# Shaping a nanobody against a poly-gamma-glutamate biosynthesis protein

Our target is a poly-gamma-glutamate biosynthesis protein from Eubacteriales, or possibly one domain of it: MNEELRKIILEDKEYYYGKGLKRVYRIITHNPLYQRGRYIIVARKAGYYSLNSDSIIHKLLCFHYTRKKNILGEKLGIELGPSVFGRRIKIYHNNIVVNGGAIIGDDCELYGDNCIGNKGSSSASLEAPILGNGVSLGVGAKVIGKIKIADNVKVSSCSLVNKNIDEKGSLYGGVPAKLIKNCNR

Our starting nanobody, numbered sequentially along the chain: QVQLQESGGGLVQAGGSLRLSCAASGRTSSPYSTGWFRQAPGKEREFVAAVLVSRDVLYYADSVKGRFTISRDNAKNTVFLQMNSLKPEDTAVYYCAGSLRNIYSRTSYYYNYWGKGTQVTVSS

Computed backbone of the complex, before any changes:
């Protein structure tokens, strides 16, 4: 397994799985945080083997992890493109839909019931959002269309972002989302 | 199927500039992403800059923001890295990488196609 991928997965395990007896407890109780961690890790492996499928073994691994991603995703209500999100993504609650054309930076936080998608055209992969690093989406926030969101932007719960957000660290909210606080500090 | 060839490396004094080129051949379509990575002796390969060509979006590592500029010439299937205000810590082998799929641009293992690398040496 690739060294860089191994390190990224270790970051996910530290957050989602915990250590020692805490990890055992999460496994035995079918803890939702542990299950979301499983999804993230399986999604990363599916993405890796999808892009590195030159051997029959890698093709079988791609099939295996893609199937596993789909099964877990159905149970959690999570559809996340396997190659489109950065390191240390935190998914706090279920029901996440992210279009395969979207890009999500490092250290992003999804609080649940989020949609990051296009407007539904046939050129959909080119019309999906691009999120910078450290972007936070409150519960029920939606990000739709061919837009870019700057680093460290926070989106309030139940908001709809349908236009670019250029100022780093700002807070947006509402339907449609508008600037609440210009906070680049 | 896609072949990448870097050029423009060399020796330069601190504060100087170099322009790296990455020419793509073999396939006529532009990659979804084209990126620059570098590896110094004894260190792991690190992300430098990338362009998501399908969206014309540019990414930079924090260590090079404001000093390096990535650009592209679609007519020639070429991506450039203009490196200004070079520092000795920028000394590394610079690799061009490409992907024909939509990917998160900062991780090296999502790139399918790699050049052989070009040495950049910055003397103090």

Every structure and binding change here is a computer prediction, not a measurement.

## 1. I103V+T107F

We begin with I103V+T107F, and predicted affinity decreases. Both positions lie in the binder's CDR3. T107 rests against target E4, while the larger phenylalanine also reaches target I8, V84, G86 and R87. Position 103 stays peripheral with either side chain. Elsewhere, binder R101 loses a hydrogen bond to target S50, and binder F107's new neighbor I8 slips away from binder Y109. So a mutation can add contacts while others disappear, though we cannot say which mutation is responsible. We keep the starting sequence as our working design.

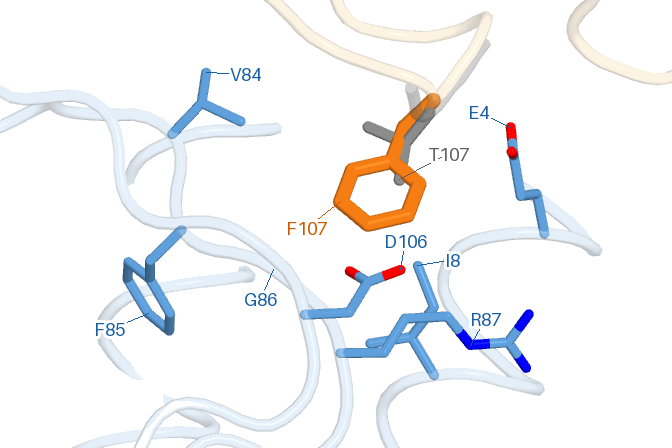
T107F among target E4, I8, V84, G86 and R87, with the old side chain gray, the new one orange and target residues blue. Each close-up shows one of several predicted models, with close polar atoms joined by dashes; a bond that most other predictions lack is treated as absent in the text.

## 2. Y109F

Y109F, also in CDR3, ranks worse. Without its hydroxyl, the ring still lies against target N2, E4, L5, I8 and Y48. What disappears is its backbone hydrogen bond to target N52, along with the backbone pairing between binder Y104 and target S83. Neither bond uses the hydroxyl, which suggests that the loop sits differently. We set this aside.

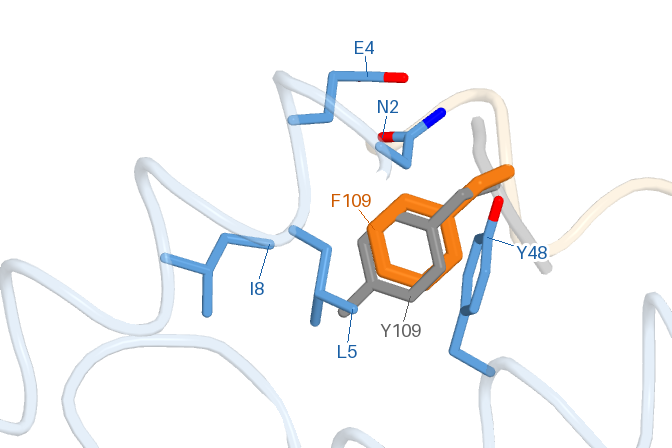
Y109F beside target N2, E4, L5, I8 and Y48.

## 3. S105P+Y109F

S105P+Y109F is predicted to boost binding. In CDR3, S105 has no lasting contact, and proline only grazes target I103. But this time F109 keeps the backbone bond to target N52, and binder Y104 keeps its pairing while gaining contact with target I103 and I104.

The proline is the only difference from step 2. Its ring restricts the backbone, so it plausibly holds the loop in a shape that fits. Both mutations enter the working design.

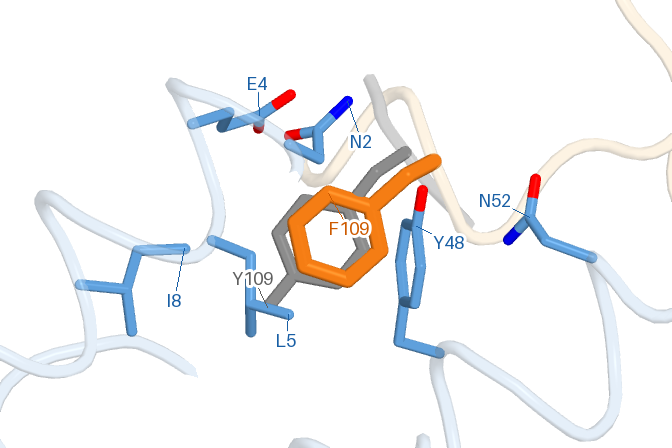
Y109F surrounded by target N2, E4, L5, I8, Y48 and N52.

## 4. R101N+I103V

With R101N+I103V, predicted affinity holds steady. In CDR3, the long R101 hydrogen-bonds to target S50 and leans on target L51; the shorter asparagine merely brushes L51. Meanwhile, binder V103 settles against target S83. Either the arginine's bond is worth little or the changes offset each other. We take neither.

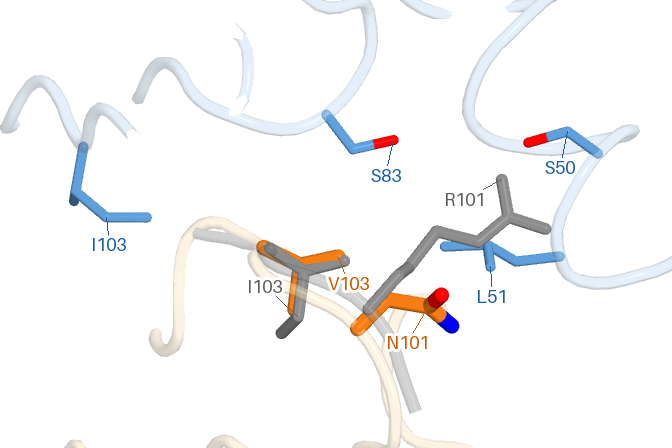
R101N+I103V near target S50, L51, S83 and I103.

## 5. R106L+Y110V

R106L+Y110V brings a predicted loss. CDR3 position 106 has only glancing contacts, before and after. Binder Y110, however, spans target L51 and S83 and hydrogen-bonds to the backbone of target P82, whereas valine retains only L51. Its shorter reach is a reasonable suspect, although the pair leaves that unproven. Both are dropped.

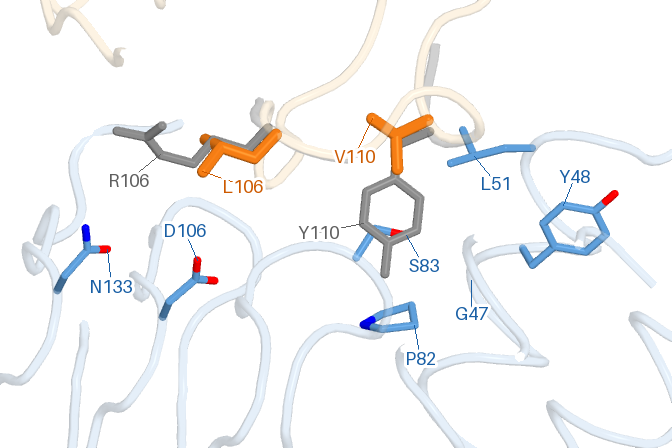
R106L+Y110V with target L51, P82, S83, D106 and N133.

## 6. L52V+R106N

L52V+R106N ranks about the same. In CDR2, valine makes firmer contact with target I103 than leucine does, but binder Y104 loses its own contact there. Binder N106, like the arginine, only skims target E4 and D106, so a positive charge seems dispensable here despite those acidic neighbors. The working design stands.

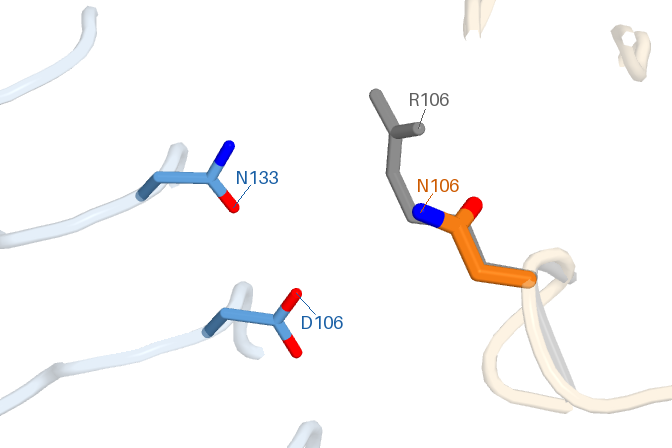
R106N near target D106 and N133.

## 7. Y59H+N102D

For Y59H+N102D, predicted affinity decreases sharply. CDR2 position 59 is marginal with either ring. But N102, in CDR3, hydrogen-bonds to the backbone of target G100, G101 and A102, and aspartate loses all of that.

Why might such a similar shape fail? Asparagine's amide can donate hydrogen bonds to backbone carbonyls; charged aspartate cannot, and it is costly to bury. That makes N102D the likelier cause, though it is not tested alone. We discard the pair.

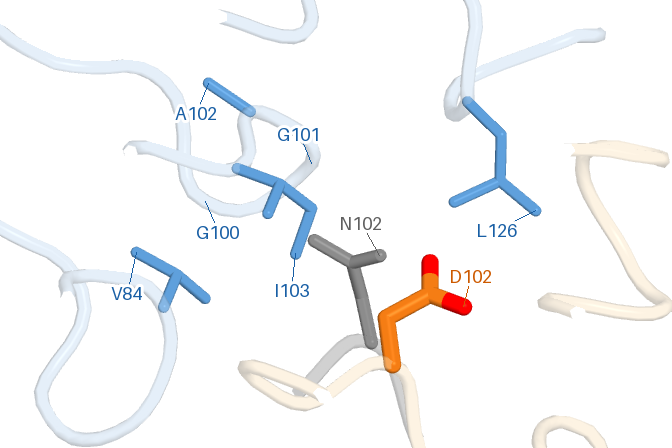
N102D beside target G100, G101, A102 and I103.

## 8. Y32G+I103V

Y32G+I103V leaves the ranking essentially unchanged. Glycine removes a faint CDR1 contact with target L126, and binder position 103 remains loosely engaged. Binder N102 loses part of its bonding, while binder N112 gains a hydrogen bond to the backbone of target L51, perhaps in compensation. Neither mutation is carried forward.

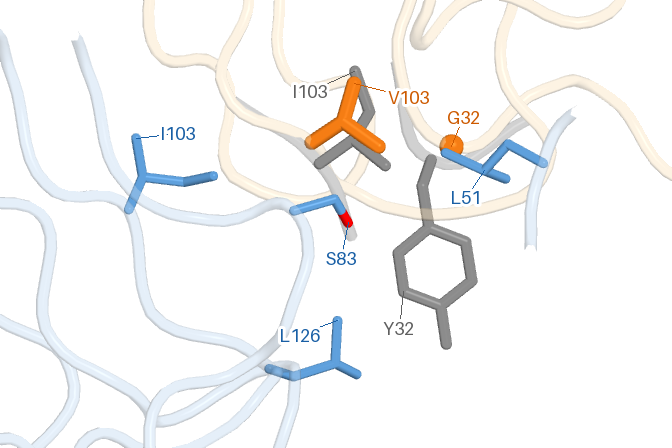
Y32G+I103V with target L51, S83, I103 and L126.

## 9. R55S+Y110F

R55S+Y110F is inferior by the score. In CDR2, R55 stretches along target I130 and K146 and hydrogen-bonds to the backbone of target A128. Serine loses the bond and scarcely reaches that surface. Binder F110 keeps its contact with target L51 and S83 but lacks the hydroxyl to bond with target P82. Either loss could matter, and we keep neither mutation.

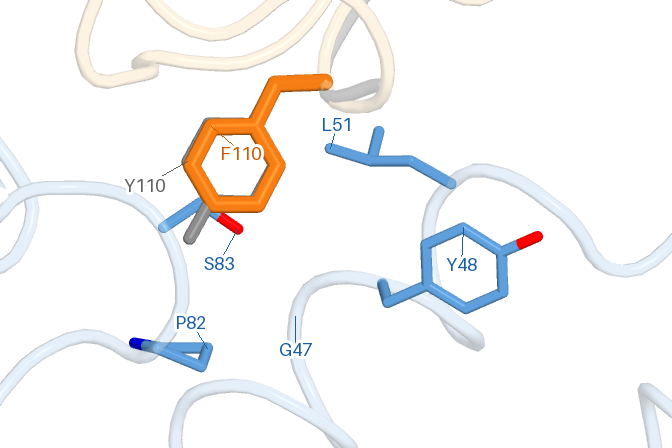
Y110F among target G47, Y48, L51, P82 and S83.

## 10. R55L+F109I

R55L+F109I gives no clear predicted change. Binder L55 also gives up the bond to target A128, but it covers target I130, K146, I147 and K148 without placing a positive charge near the lysines. This suggests that nonpolar contact can stand in for arginine's interactions. Binder I109 lets go of target I8 yet retains E4, L5, Y48 and the backbone bond to N52. We stay with the working design.

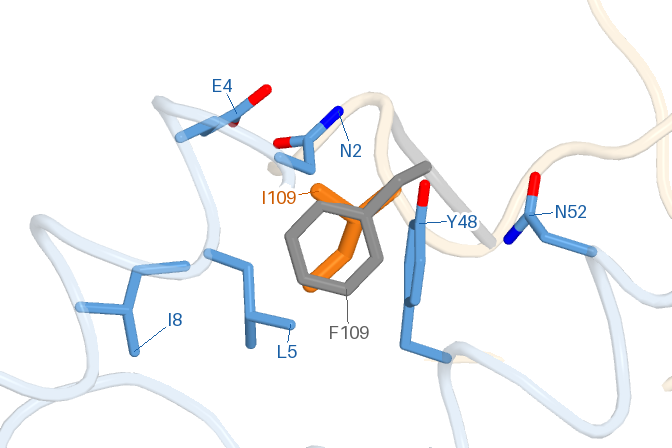
F109I against target N2, E4, L5, I8, Y48 and N52.

## 11. I103V

On its own, I103V is neutral by the score. The smaller side chain nestles against target S83, where isoleucine makes only light contact, but binder Y104 loses touch with target I103, I104 and D106. With no net benefit, isoleucine stays.

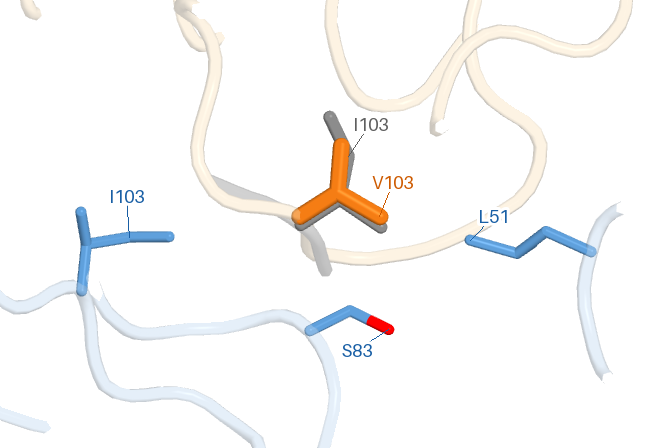
I103V near target L51, S83 and I103.

## 12. V57T

Predicted affinity is about level after V57T. This CDR2 valine lies against target I130 and K148. Threonine has nearly the same shape, keeps the I130 contact and hydrogen-bonds to K148. Such a bond competes with water, which may be why it brings no gain. We keep valine.

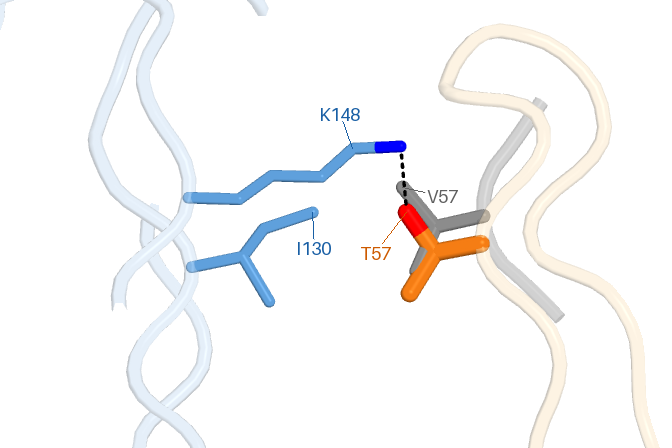
V57T beside target I130 and K148.

## 13. R55E

R55E is predicted to diminish binding. You might expect glutamate to pair with target K146, but it makes no stable target contact at all. The bond to target A128 and the contacts with I130 and K146 vanish. Together with serine and leucine, this suggests that position 55 needs to cover that surface, and an opposite charge is no substitute. Arginine remains.

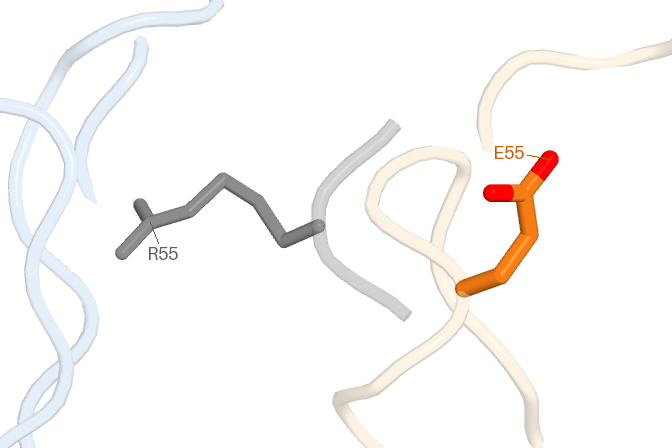
R55E, with the old binder laid onto the new pose and no target residue close enough to draw.

## 14. T107F

T107F alone yields a predicted gain. In the working design, threonine hardly reaches target E4. Phenylalanine lies against target I8, G86 and R87, where a flat ring can plausibly cover nonpolar side-chain carbons and exposed glycine backbone.

Recall that step 1 includes this mutation and ranks worse. There it comes with I103V and without S105P+Y109F, so its value appears to depend on the rest of the loop. T107F joins the working design.

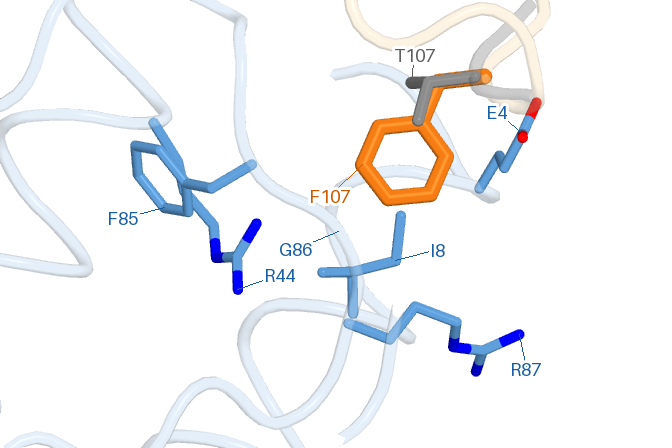
T107F among target E4, I8, R44, F85, G86 and R87.

## 15. S108G

S108G ranks on a par with the working design. This CDR3 serine hydrogen-bonds to target E4 through both backbone and side chain, while glycine retains only a light touch. The contacts do not explain why that costs so little. We leave serine in place.

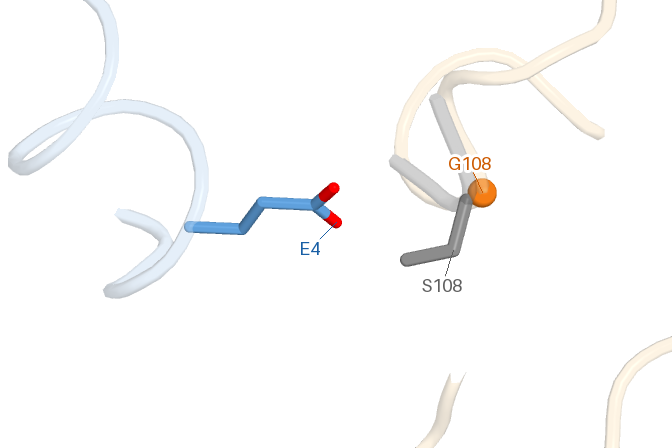
S108G next to target E4.

## 16. Y110Q

Y110Q makes no appreciable difference to predicted affinity. In the current working design, binder Y110 contacts target L51 and S83 without the P82 bond. Glutamine reaches both and hydrogen-bonds to the side chain and backbone of S83. Binder F109 loses its backbone bond to target N52, however, possibly cancelling the benefit. Tyrosine stays.

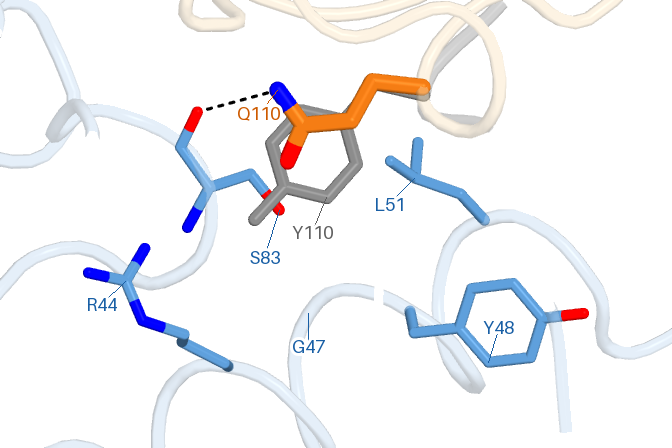
Y110Q with target R44, G47, Y48, L51 and S83.

## 17. Y110L

With Y110L, the ranking again holds level. Leucine preserves the contacts with target L51 and S83, and nothing else shifts notably. In this background, then, position 110 seems to need neither a ring nor a hydroxyl. The working design is unchanged.

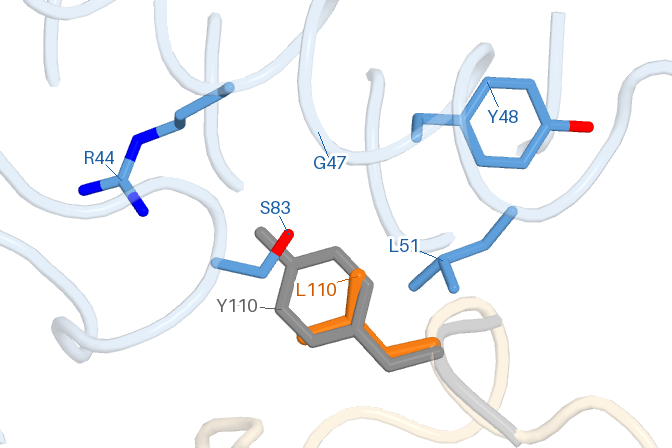
Y110L with target R44, G47, Y48, L51 and S83.

## 18. F107L+Y110S

F107L+Y110S produces a large predicted loss. Binder L107 still meets target I8 and R87 but no longer covers G86. Binder S110 is too short to do more than graze target L51 and S83, and binder P105 loses contact with target I103. Shrinking both side chains probably leaves the loop poorly seated, though we cannot divide the cost between them. We reject the pair.

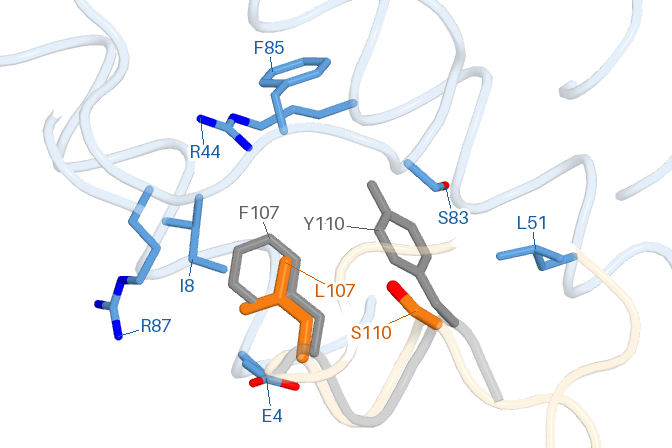
F107L+Y110S among target E4, I8, R44, L51, S83, F85 and R87.

## What this target wants

The best design carries S105P+T107F+Y109F. It ranks far better than the start, and its interface is predicted with confidence.

Here is its sequence: QVQLQESGGGLVQAGGSLRLSCAASGRTSSPYSTGWFRQAPGKEREFVAAVLVSRDVLYYADSVKGRFTISRDNAKNTVFLQMNSLKPEDTAVYYCAGSLRNIYPRFSFYYNYWGKGTQVTVSS

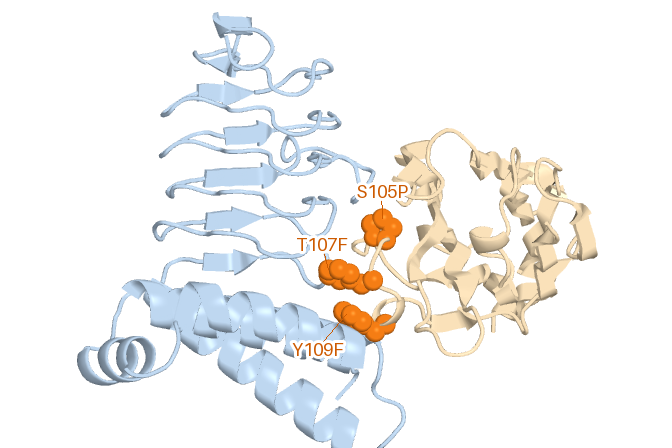
The final complex, with the target pale blue, the binder pale orange and the side chains that differ from the start as orange spheres.

The predictions favor an interface carried by CDR3. Keep binder N102, whose amide bonds to the target backbone from G100 to A102. Keep binder Y104 too: it is never mutated here, but it pairs with the backbone of target S83, covers V84 through G86 and hydrogen-bonds to target D106. Beside it, proline is favored at binder 105, probably for loop shape.

In that loop, the model prefers phenylalanine at binder 107, against target I8, G86 and R87. It suits a bulky hydrophobic residue at binder 109, against target L5 and Y48, and enough length at binder 110 to span target L51 and S83, as tyrosine, glutamine and leucine do. In CDR2, position 55 appears to need arginine or a substantial nonpolar side chain along target I130 and K146.

The predictions argue against glutamate at binder 55 and, less certainly because they come in pairs, aspartate at 102 and small residues at 55 or 110. Extra hydrogen bonds at 57 and 110 bring no predicted gain. Finally, judge each mutation in its own loop: both phenylalanines in this design also appear in variants that rank worse.